Target, viridiflorene synthase from Sesamum radiatum: MDVHPTISSFSPSIWGNTFTSFSADINKVQEKYAEAVEALMEEARSMLMAKGKTTADRLILIDTLERLGVAYHFEQEIEDQLQNIFKSHSEREDDYDLFITALQFRLLRQHRYFVCSSVFDKFKSENNEFKETLKSDAKGLLSLFEAAHLRIHGETILEEAVYNPSFEAYAATIRTSTSRPSEESSAAPTP

Starting design, a 63-residue minibinder: MRLPFRELMSFAASHYMELRDNGDSEEEATEAIKEVIREYKGPGVSEDLIEELARRLVEQLER

Modelled complex:
């Protein structure tokens, strides 16, 4: 009965009838616009299979499809590409920035490919701390924070990424930002 | 709340076409569906991605 939205106050009575109508309307709307939406899915497949893309571009596309919740439609294509990326990752001359390094680490580990956490060593100073210049790299730091949640016991470099006071303040800001759109404006009932 | 992708994009398409049929410009209708996508997007979907999705959907609807 309940699944929902921006202006909602979430008494079950407010959403009961609206949700039922919304669900019925969504089925009709999906049928009406199925061709346009499936064209988007075919564009995504074409992008995924395109030749000449860099490894970085492929990682970004795979991550995008996973975040959109549509990666399961391309499961074999994604697996094939990640397998190839894993097979070549240790032989690559590593000129990736923090964002791509962490993205590659995360996607490969999420798909059960073990990439050593030593790939992050180039981002550490002589003091075995993350370089001070990284504090201005918000995109890289977010990517690193996400990758660090896939650490295993003993990977101290990734423990530092999660628990470093500088990164903790940034991570708290990111967690607040990514969770805020709905918490203050609504209470969602269970599905 | 997060909507599944097909539901979200279909709802955005419907809203876009309604606004266009009522006289809104392509740009005005595009901005409105960016709000729809923003409201029901999942975590980790950036403003750049919202823009890209809206643009690609509009391309399909206007062809």
């Amino acid at each position: 009965m309940d699944v929902h939205p921006t202006i909602s106050s979430f008494s079950p009575s407010i959403w009961g009838n609206t949700f039922t109508s919304f669900s019925a309307d969504i089925n009709k709307v999906q049928e009406k616009y199925a061709e346009a939406v499936e064209a988007l899915m075919e564009e995504a497949r074409s992008m995924l299979m395109a030749k000449g893309k860099t490894t970085a571009d492929r990682l970004i596309l795979i991550d995008t499809l996973e975040r959109l919740g549509v990666a399961y439609h391309f499961e074999q294509e994604i697996e094939d590409q990640l397998q190839n990326i894993f097979k070549s990752h240790s032989e690559r001359e590593d000129d990736y920035d923090l964002f791509i390094t962490a993205l590659q680490f995360r996607l490969l580990r999420q798909h059960r490919y073990f990439v050593c956490s030593s790939v992050f060593d180039k981002f550490k100073s002589e003091n075995n701390e993350f370089k001070e210049t990284l504090k201005s790299d918000a995109k890289g730091l977010l990517s690193l924070f996400e990758a660090a949640h896939l650490r295993i016991h003993g990977e101290t470099i990734l423990e530092e990424a999660v628990y470093n006071p500088s990164f903790e303040a940034y991570a708290a800001t990111i967690r607040t930002s990514t969770s805020r759109p709905s918490e203050e404006s609504s209470a969602a009932p269970t599905p | 709340m997060r909507l599944p992708f097909r539901e979200l994009m279909s709802f955005a398409a419907s809203h876009y076409m309604e606004l266009r049929d009522n006289g809104d410009s392509e740009e005005e209708a595009t901005e409105a569906i960016k709000e729809v996508i923003r409201e029901y997007k999942g975590p980790g979907v950036s403003e750049d991605l919202i823009e890209e999705l809206a643009r690609r959907l509009v391309e399909q609807l206007e062809r």

The site is mostly helical. The target offers aromatic residues (F22, Y33), aliphatic ones (I26, V29, V37, L40, M41, L68, V70) and charged ones (E38, E43, R67), which the binder meets mainly with its first and third helices. All structures and outcomes here come from prediction, and none from experiment. Each candidate carries substitutions in the binder and is compared with the parent, the best design up to that point.

Problem. Binder F5 rests on target M41, L68 and V70, E7 on target I26, and L49 on target T64 and L68. How does F5V+E7P+L49F fare?

Solution. It ranks far worse, with no reliable binding pose. Resizing the hydrophobic side chains around target L68 may spoil the fit, but the three effects cannot be separated.

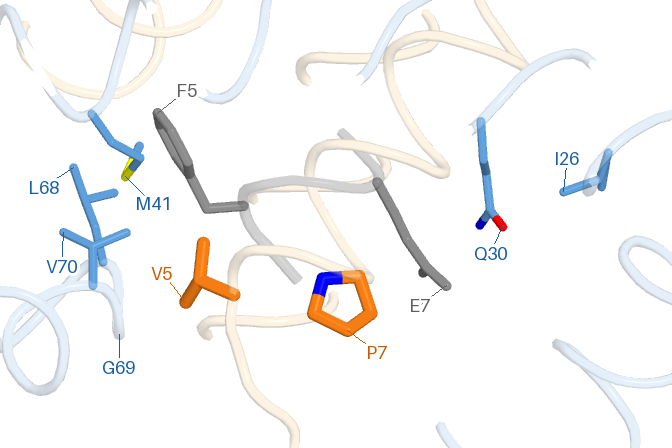
F5V and E7P with target I26, M41, L68 and V70; old side chains are gray, new ones orange and target residues blue. The close-ups each come from a single predicted structure, whose polar contacts are dashed; the text follows the consensus of the predictions, so the two can differ.

Problem. Binder E7 touches target I26 and L53 touches target L68, while Q60 lies against target A36 and A39 and hydrogen-bonds to E43. What does E7N+L53I+Q60M do?

Solution. It is predicted to be severely damaging, and the binder cannot be placed with confidence. Methionine lacks glutamine's hydrogen-bonding amide, which is one possible cause.

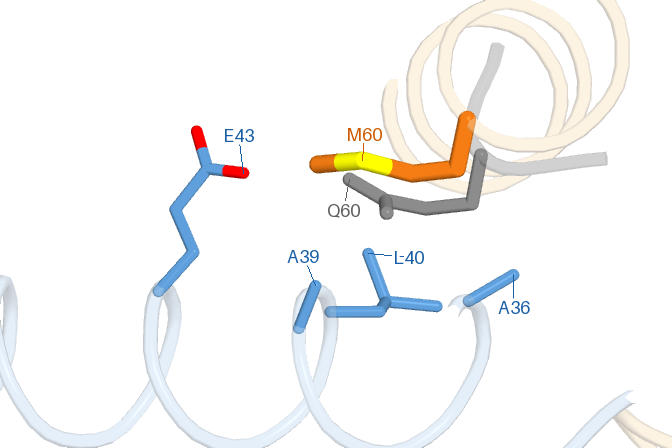
Q60M with target A36, A39, L40 and E43.

Problem. Binder M1 has no stable partner, and Q60 bonds to target E43. What follows from M1I+Q60Y?

Solution. Predicted affinity falls sharply. The binder shifts and I1 reaches target F19. Y60 still covers target A36 and A39 but loses the bond to E43, so a rigid ring may be a poor replacement for the flexible amide.

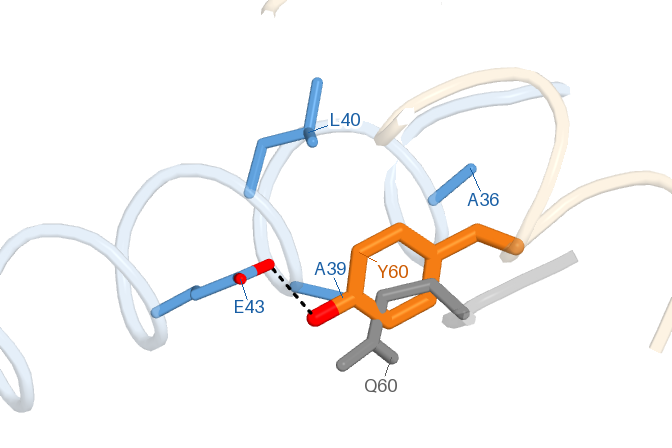
Q60Y with target A36, A39, L40 and E43.

Problem. Binder M17 leans on target Y33, and G42, in a loop, makes no lasting contact. How does M17D+G42R compare?

Solution. It ranks better and becomes the parent. In an adjusted pose, D17 keeps touching target Y33 and adds a hydrogen bond to it. R42 bonds to the backbone of target R67 and lies along L68 and G69. Aspartate suits a tyrosine hydroxyl, and arginine can reach from a loop to a backbone carbonyl, so either or both may help.

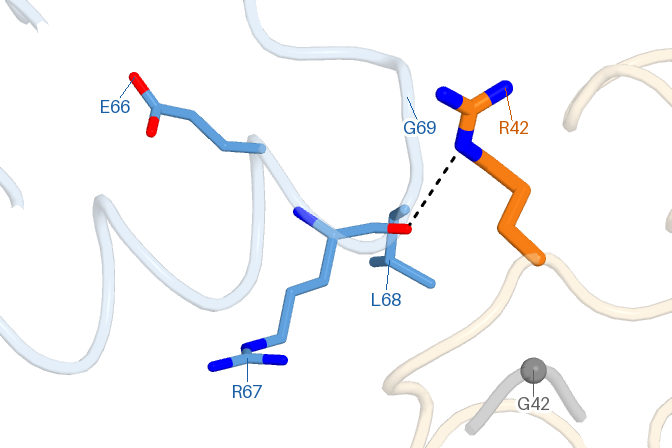
G42R with target E66, R67, L68 and G69.

Problem. Binder G44 grazes target R67, and R56 forms a salt bridge with target E43. What is expected of G44D+R56F?

Solution. A large reduction in affinity is expected. D44 barely reaches target R67, and F56 sits against target A39, L40 and E43 without pairing with the charge. The binder moves, R6 loses its hydrogen bond to target H73, and R42 lets go of target R67 and L68. The added packing apparently cannot repay these losses.

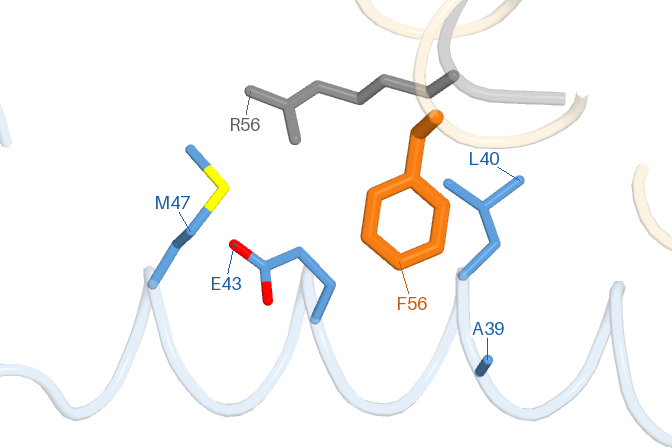
R56F with target A39, L40, E43 and M47.

Problem. Binder E7 contacts target I26, M9 covers target V37 and L40, and Q60 bonds to target E43. Where does E7R+M9A+Q60L rank?

Solution. It ranks worse. R7 gains a hydrogen bond to target Q30, but A9 reaches only target V37, and L60 meets target A39 and L40 without bonding to E43. As the pose changes, R42 leaves target L68 and G69. Again a setback accompanies the loss of binder Q60.

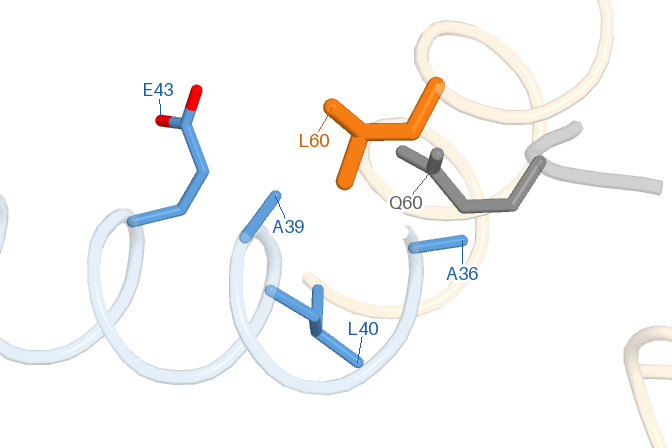
Q60L with target A36, A39, L40 and E43.

Problem. Binder G44 lies at the edge of target R67, and L61 rests on target Y33. What comes of G44R+L61S?

Solution. The pair is predicted to be highly damaging, and no dependable pose emerges. Serine may leave target Y33 less covered, while arginine could be repelled by target R67 or strain a loop that needs glycine.

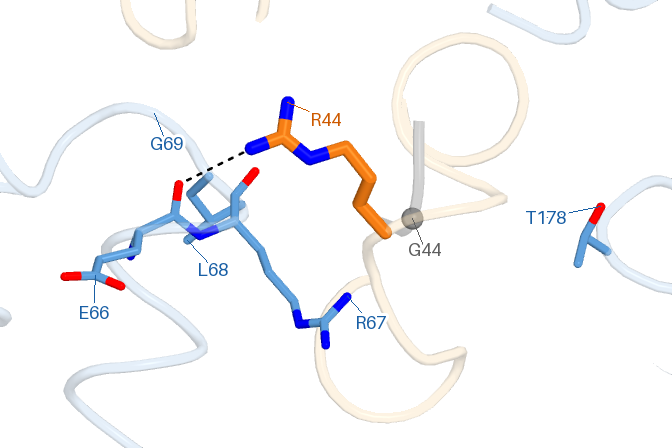
G44R with target E66, R67, L68, G69 and T178.

Problem. Binder R6 touches target V37, pairs with E38 and hydrogen-bonds to H73, and binder V36 touches target F19. How does R6Y+V36Y do?

Solution. It is predicted to be tolerated, ranking about level with the parent, which stays. Y6 lies against target V37, E38 and M41 and hydrogen-bonds to E38, while Y36 finds no regular partner. The ring and hydroxyl seem to make up for arginine's lost interactions.

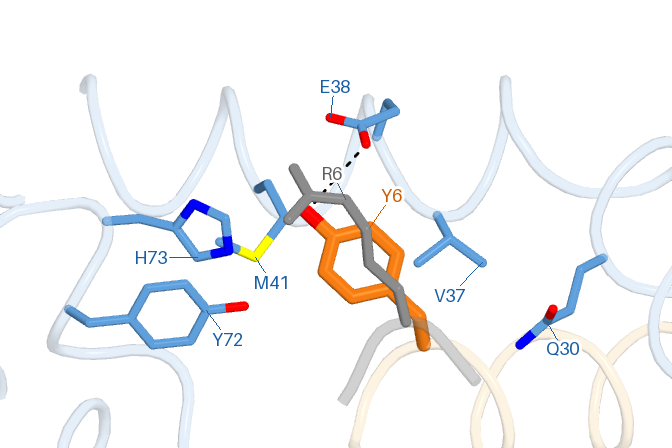
R6Y with target V37, E38, M41 and H73.

Problem. Binder F11 meets target I26, A13 meets target Y33, and K41 brushes target T178. What does F11Y+A13G+K41E bring?

Solution. It is expected to reduce affinity. Y11 settles on target I14, W15 and F22, G13 nearly loses target Y33, and E41 skims target R67 and L68. Binder R6 and R42 lose their hydrogen bonds to target H73 and R67. Glycine removes a packing methyl group and tends to loosen helices, making it a plausible culprit.

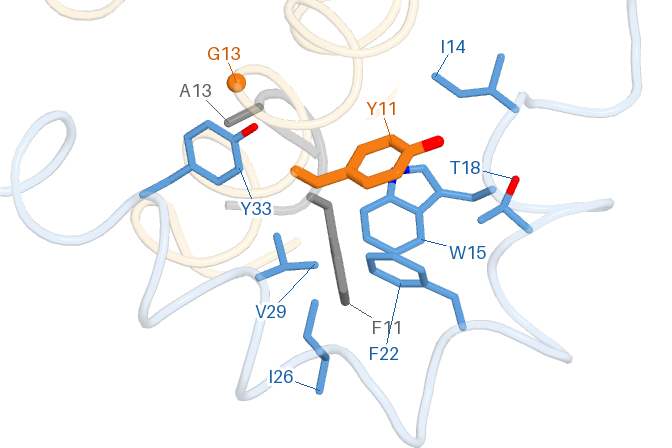
F11Y and A13G with target I14, W15, F22, I26 and Y33.

Problem. Binder E7 and F11 both touch target I26, and E18 has no consistent contact. What about E7P+F11Y+E18V?

Solution. This candidate is predicted to be advantageous and becomes the parent. In a shifted pose, P7 meets target Q30, Y11 spans target F22 and I26, and Q60 gains target L40, while V18 stays off the interface. Proline often fits near the start of a helix, and tyrosine suits an aromatic patch, but no substitution can be credited alone. E7P and F11Y both appeared in losing candidates, so context matters.

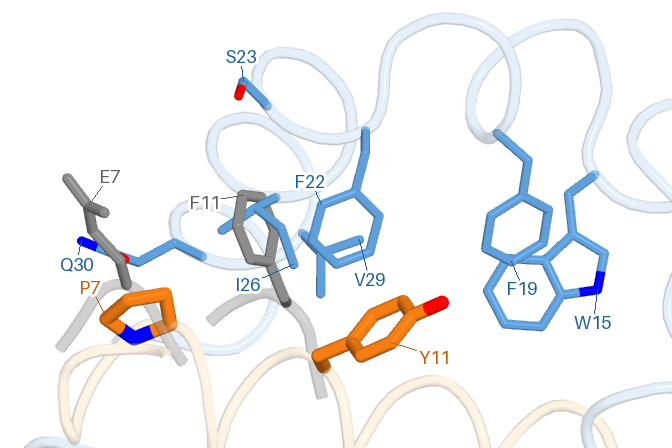
F11Y and E7P with target F22, I26 and Q30.

Problem. Binder P7 touches target Q30, and E59 sits near the like charge of target E43. What does P7E+E59A change?

Solution. The ranking hardly moves, and the parent is kept. E7 contacts target I26 and Q30, and A59 has no steady partner. Neither the proline nor the repulsion appears decisive, unless the two effects cancel.

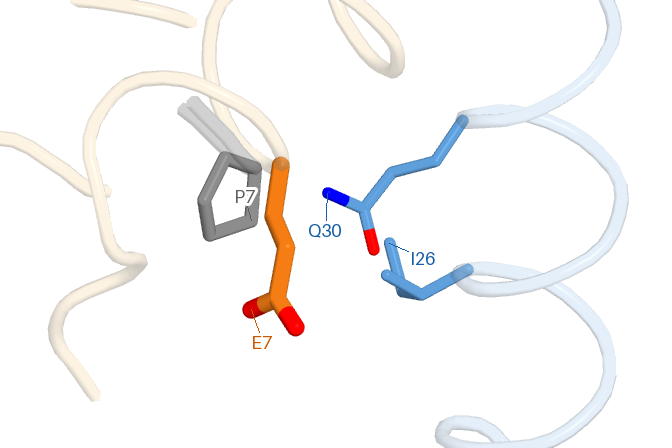
P7E with target I26 and Q30.

Problem. Binder A13 lies against target Y33, E39 forms a salt bridge with target R180, and L57 rests on target L40. How does A13L+E39I+L57V rank?

Solution. It ranks far worse and yields no trustworthy pose. Leucine may crowd target Y33 and valine may fall short of target L40, while isoleucine cannot pair with R180.

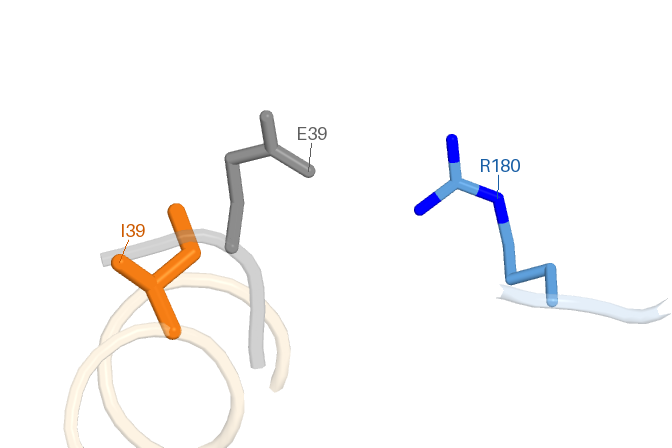
E39I with target R180, the candidate overlaid on the parent's pose.

Problem. Binder M9 covers target V37 and L40, and E39 pairs with target R180. What results from M9I+E39A?

Solution. The pair is predicted to be tolerated, with no clear gain, so the parent stands. I9 retains only target V37, A39 loses the salt bridge, and binder V45 picks up target L68. The bridge looks dispensable, which points toward A13L or L57V in the previous candidate.

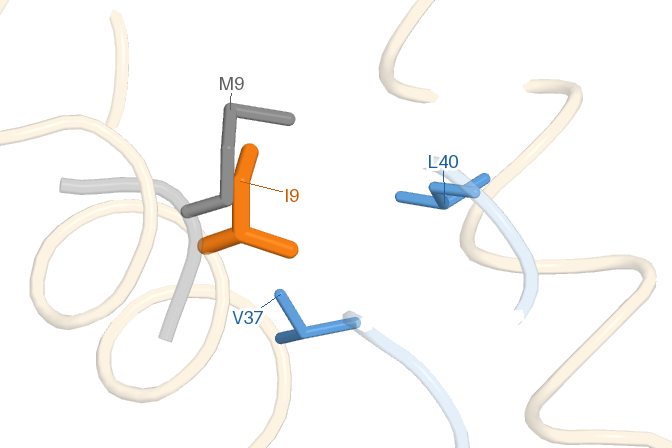
M9I with target V37 and L40.

Problem. Binder S10 sits against target V29 and Q30, E35 makes no steady contact, and R42 holds target R67, L68 and G69. What does S10F+E35K+R42D do?

Solution. Expected affinity drops steeply. F10 extends to target Y33, A34 and V37, but K35 stays unengaged and D42 barely reaches target R67. Binder P7 and L53 lose target Q30 and L68, respectively. The ring may wedge the helices apart, and aspartate cannot donate arginine's hydrogen bond.

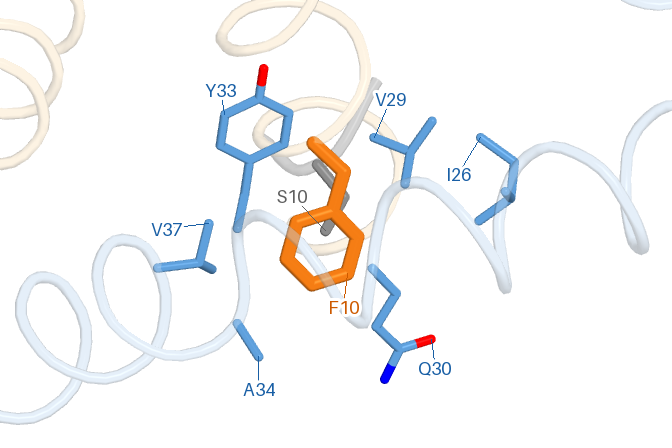
S10F with target V29, Q30, Y33, A34 and V37.

Problem. Binder L3 grazes target F22 and I26, R6 pairs with target E38, and G44 grazes target R67. How does L3F+R6E+G44E compare?

Solution. It ranks worse. F3 and E44 make only marginal contacts. E6 keeps target V37 and H73 but loses the salt bridge, and R42 slips from target R67 and G69. Since neutral tyrosine was tolerated at position 6, repulsion from target E38 may matter more than the missing bridge.

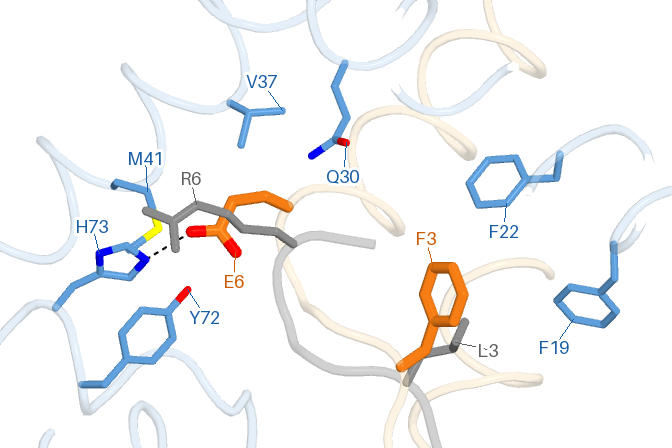
R6E and L3F with target F19, F22, V37 and H73.

Problem. Binder P7 touches target Q30, and S10 touches target V29 and Q30. What is the effect of P7E+S10Q?

Solution. It is predicted to be damaging. E7 scarcely meets target Q30, and Q10 trades target V29 for Y33 and V37 as the binder shifts. P7E was tolerated earlier, so the larger side chain at position 10 is the likelier cause.

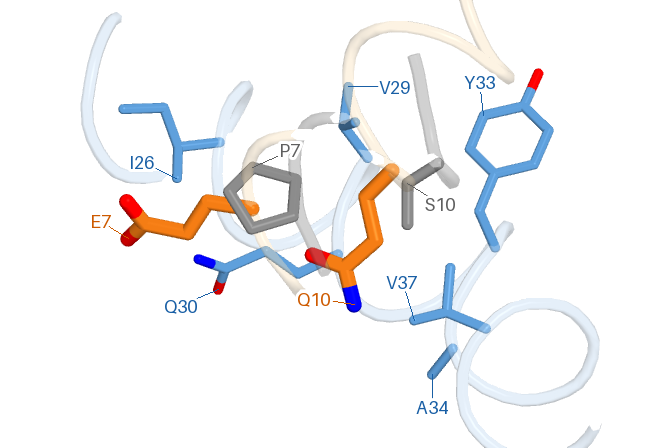
S10Q and P7E with target V29, Q30, Y33 and V37.

The best design carries E7P+F11Y+M17D+E18V+G42R and ranks better than the start, with a confidently predicted interface: MRLPFRPLMSYAASHYDVLRDNGDSEEEATEAIKEVIREYKRPGVSEDLIEELARRLVEQLER

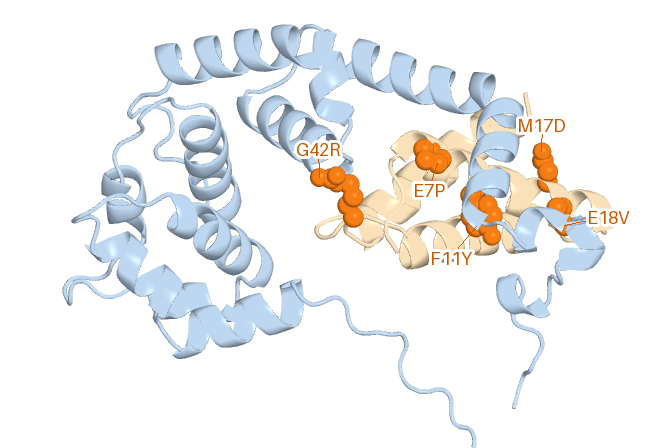
The final complex, with the target pale blue, the binder pale orange and side chains that differ from the start as orange spheres.

The predictions favor hydrophobic cover from binder F5, L49 and L53 around target L68, from L57 at target L40 and from L61 at target Y33, with an aromatic residue at binder position 11 facing target F22 and I26. They favor small residues at binder positions 10 and 13, serine and alanine, against the target helix bearing V29 and Y33. The preferred polar partners are binder D17 for target Y33, R42 for the target R67 backbone, R56 and Q60 for target E43, and arginine or tyrosine at position 6 for target E38. Binder positions 7, 39 and 59 look more permissive.

Because every candidate combines substitutions, these preferences are inferences. They argue against bulk at binder position 10, glycine or leucine at 13, acids at 6 or 42, charged replacements for G44, and giving up the polar bonds to target E43 for extra packing.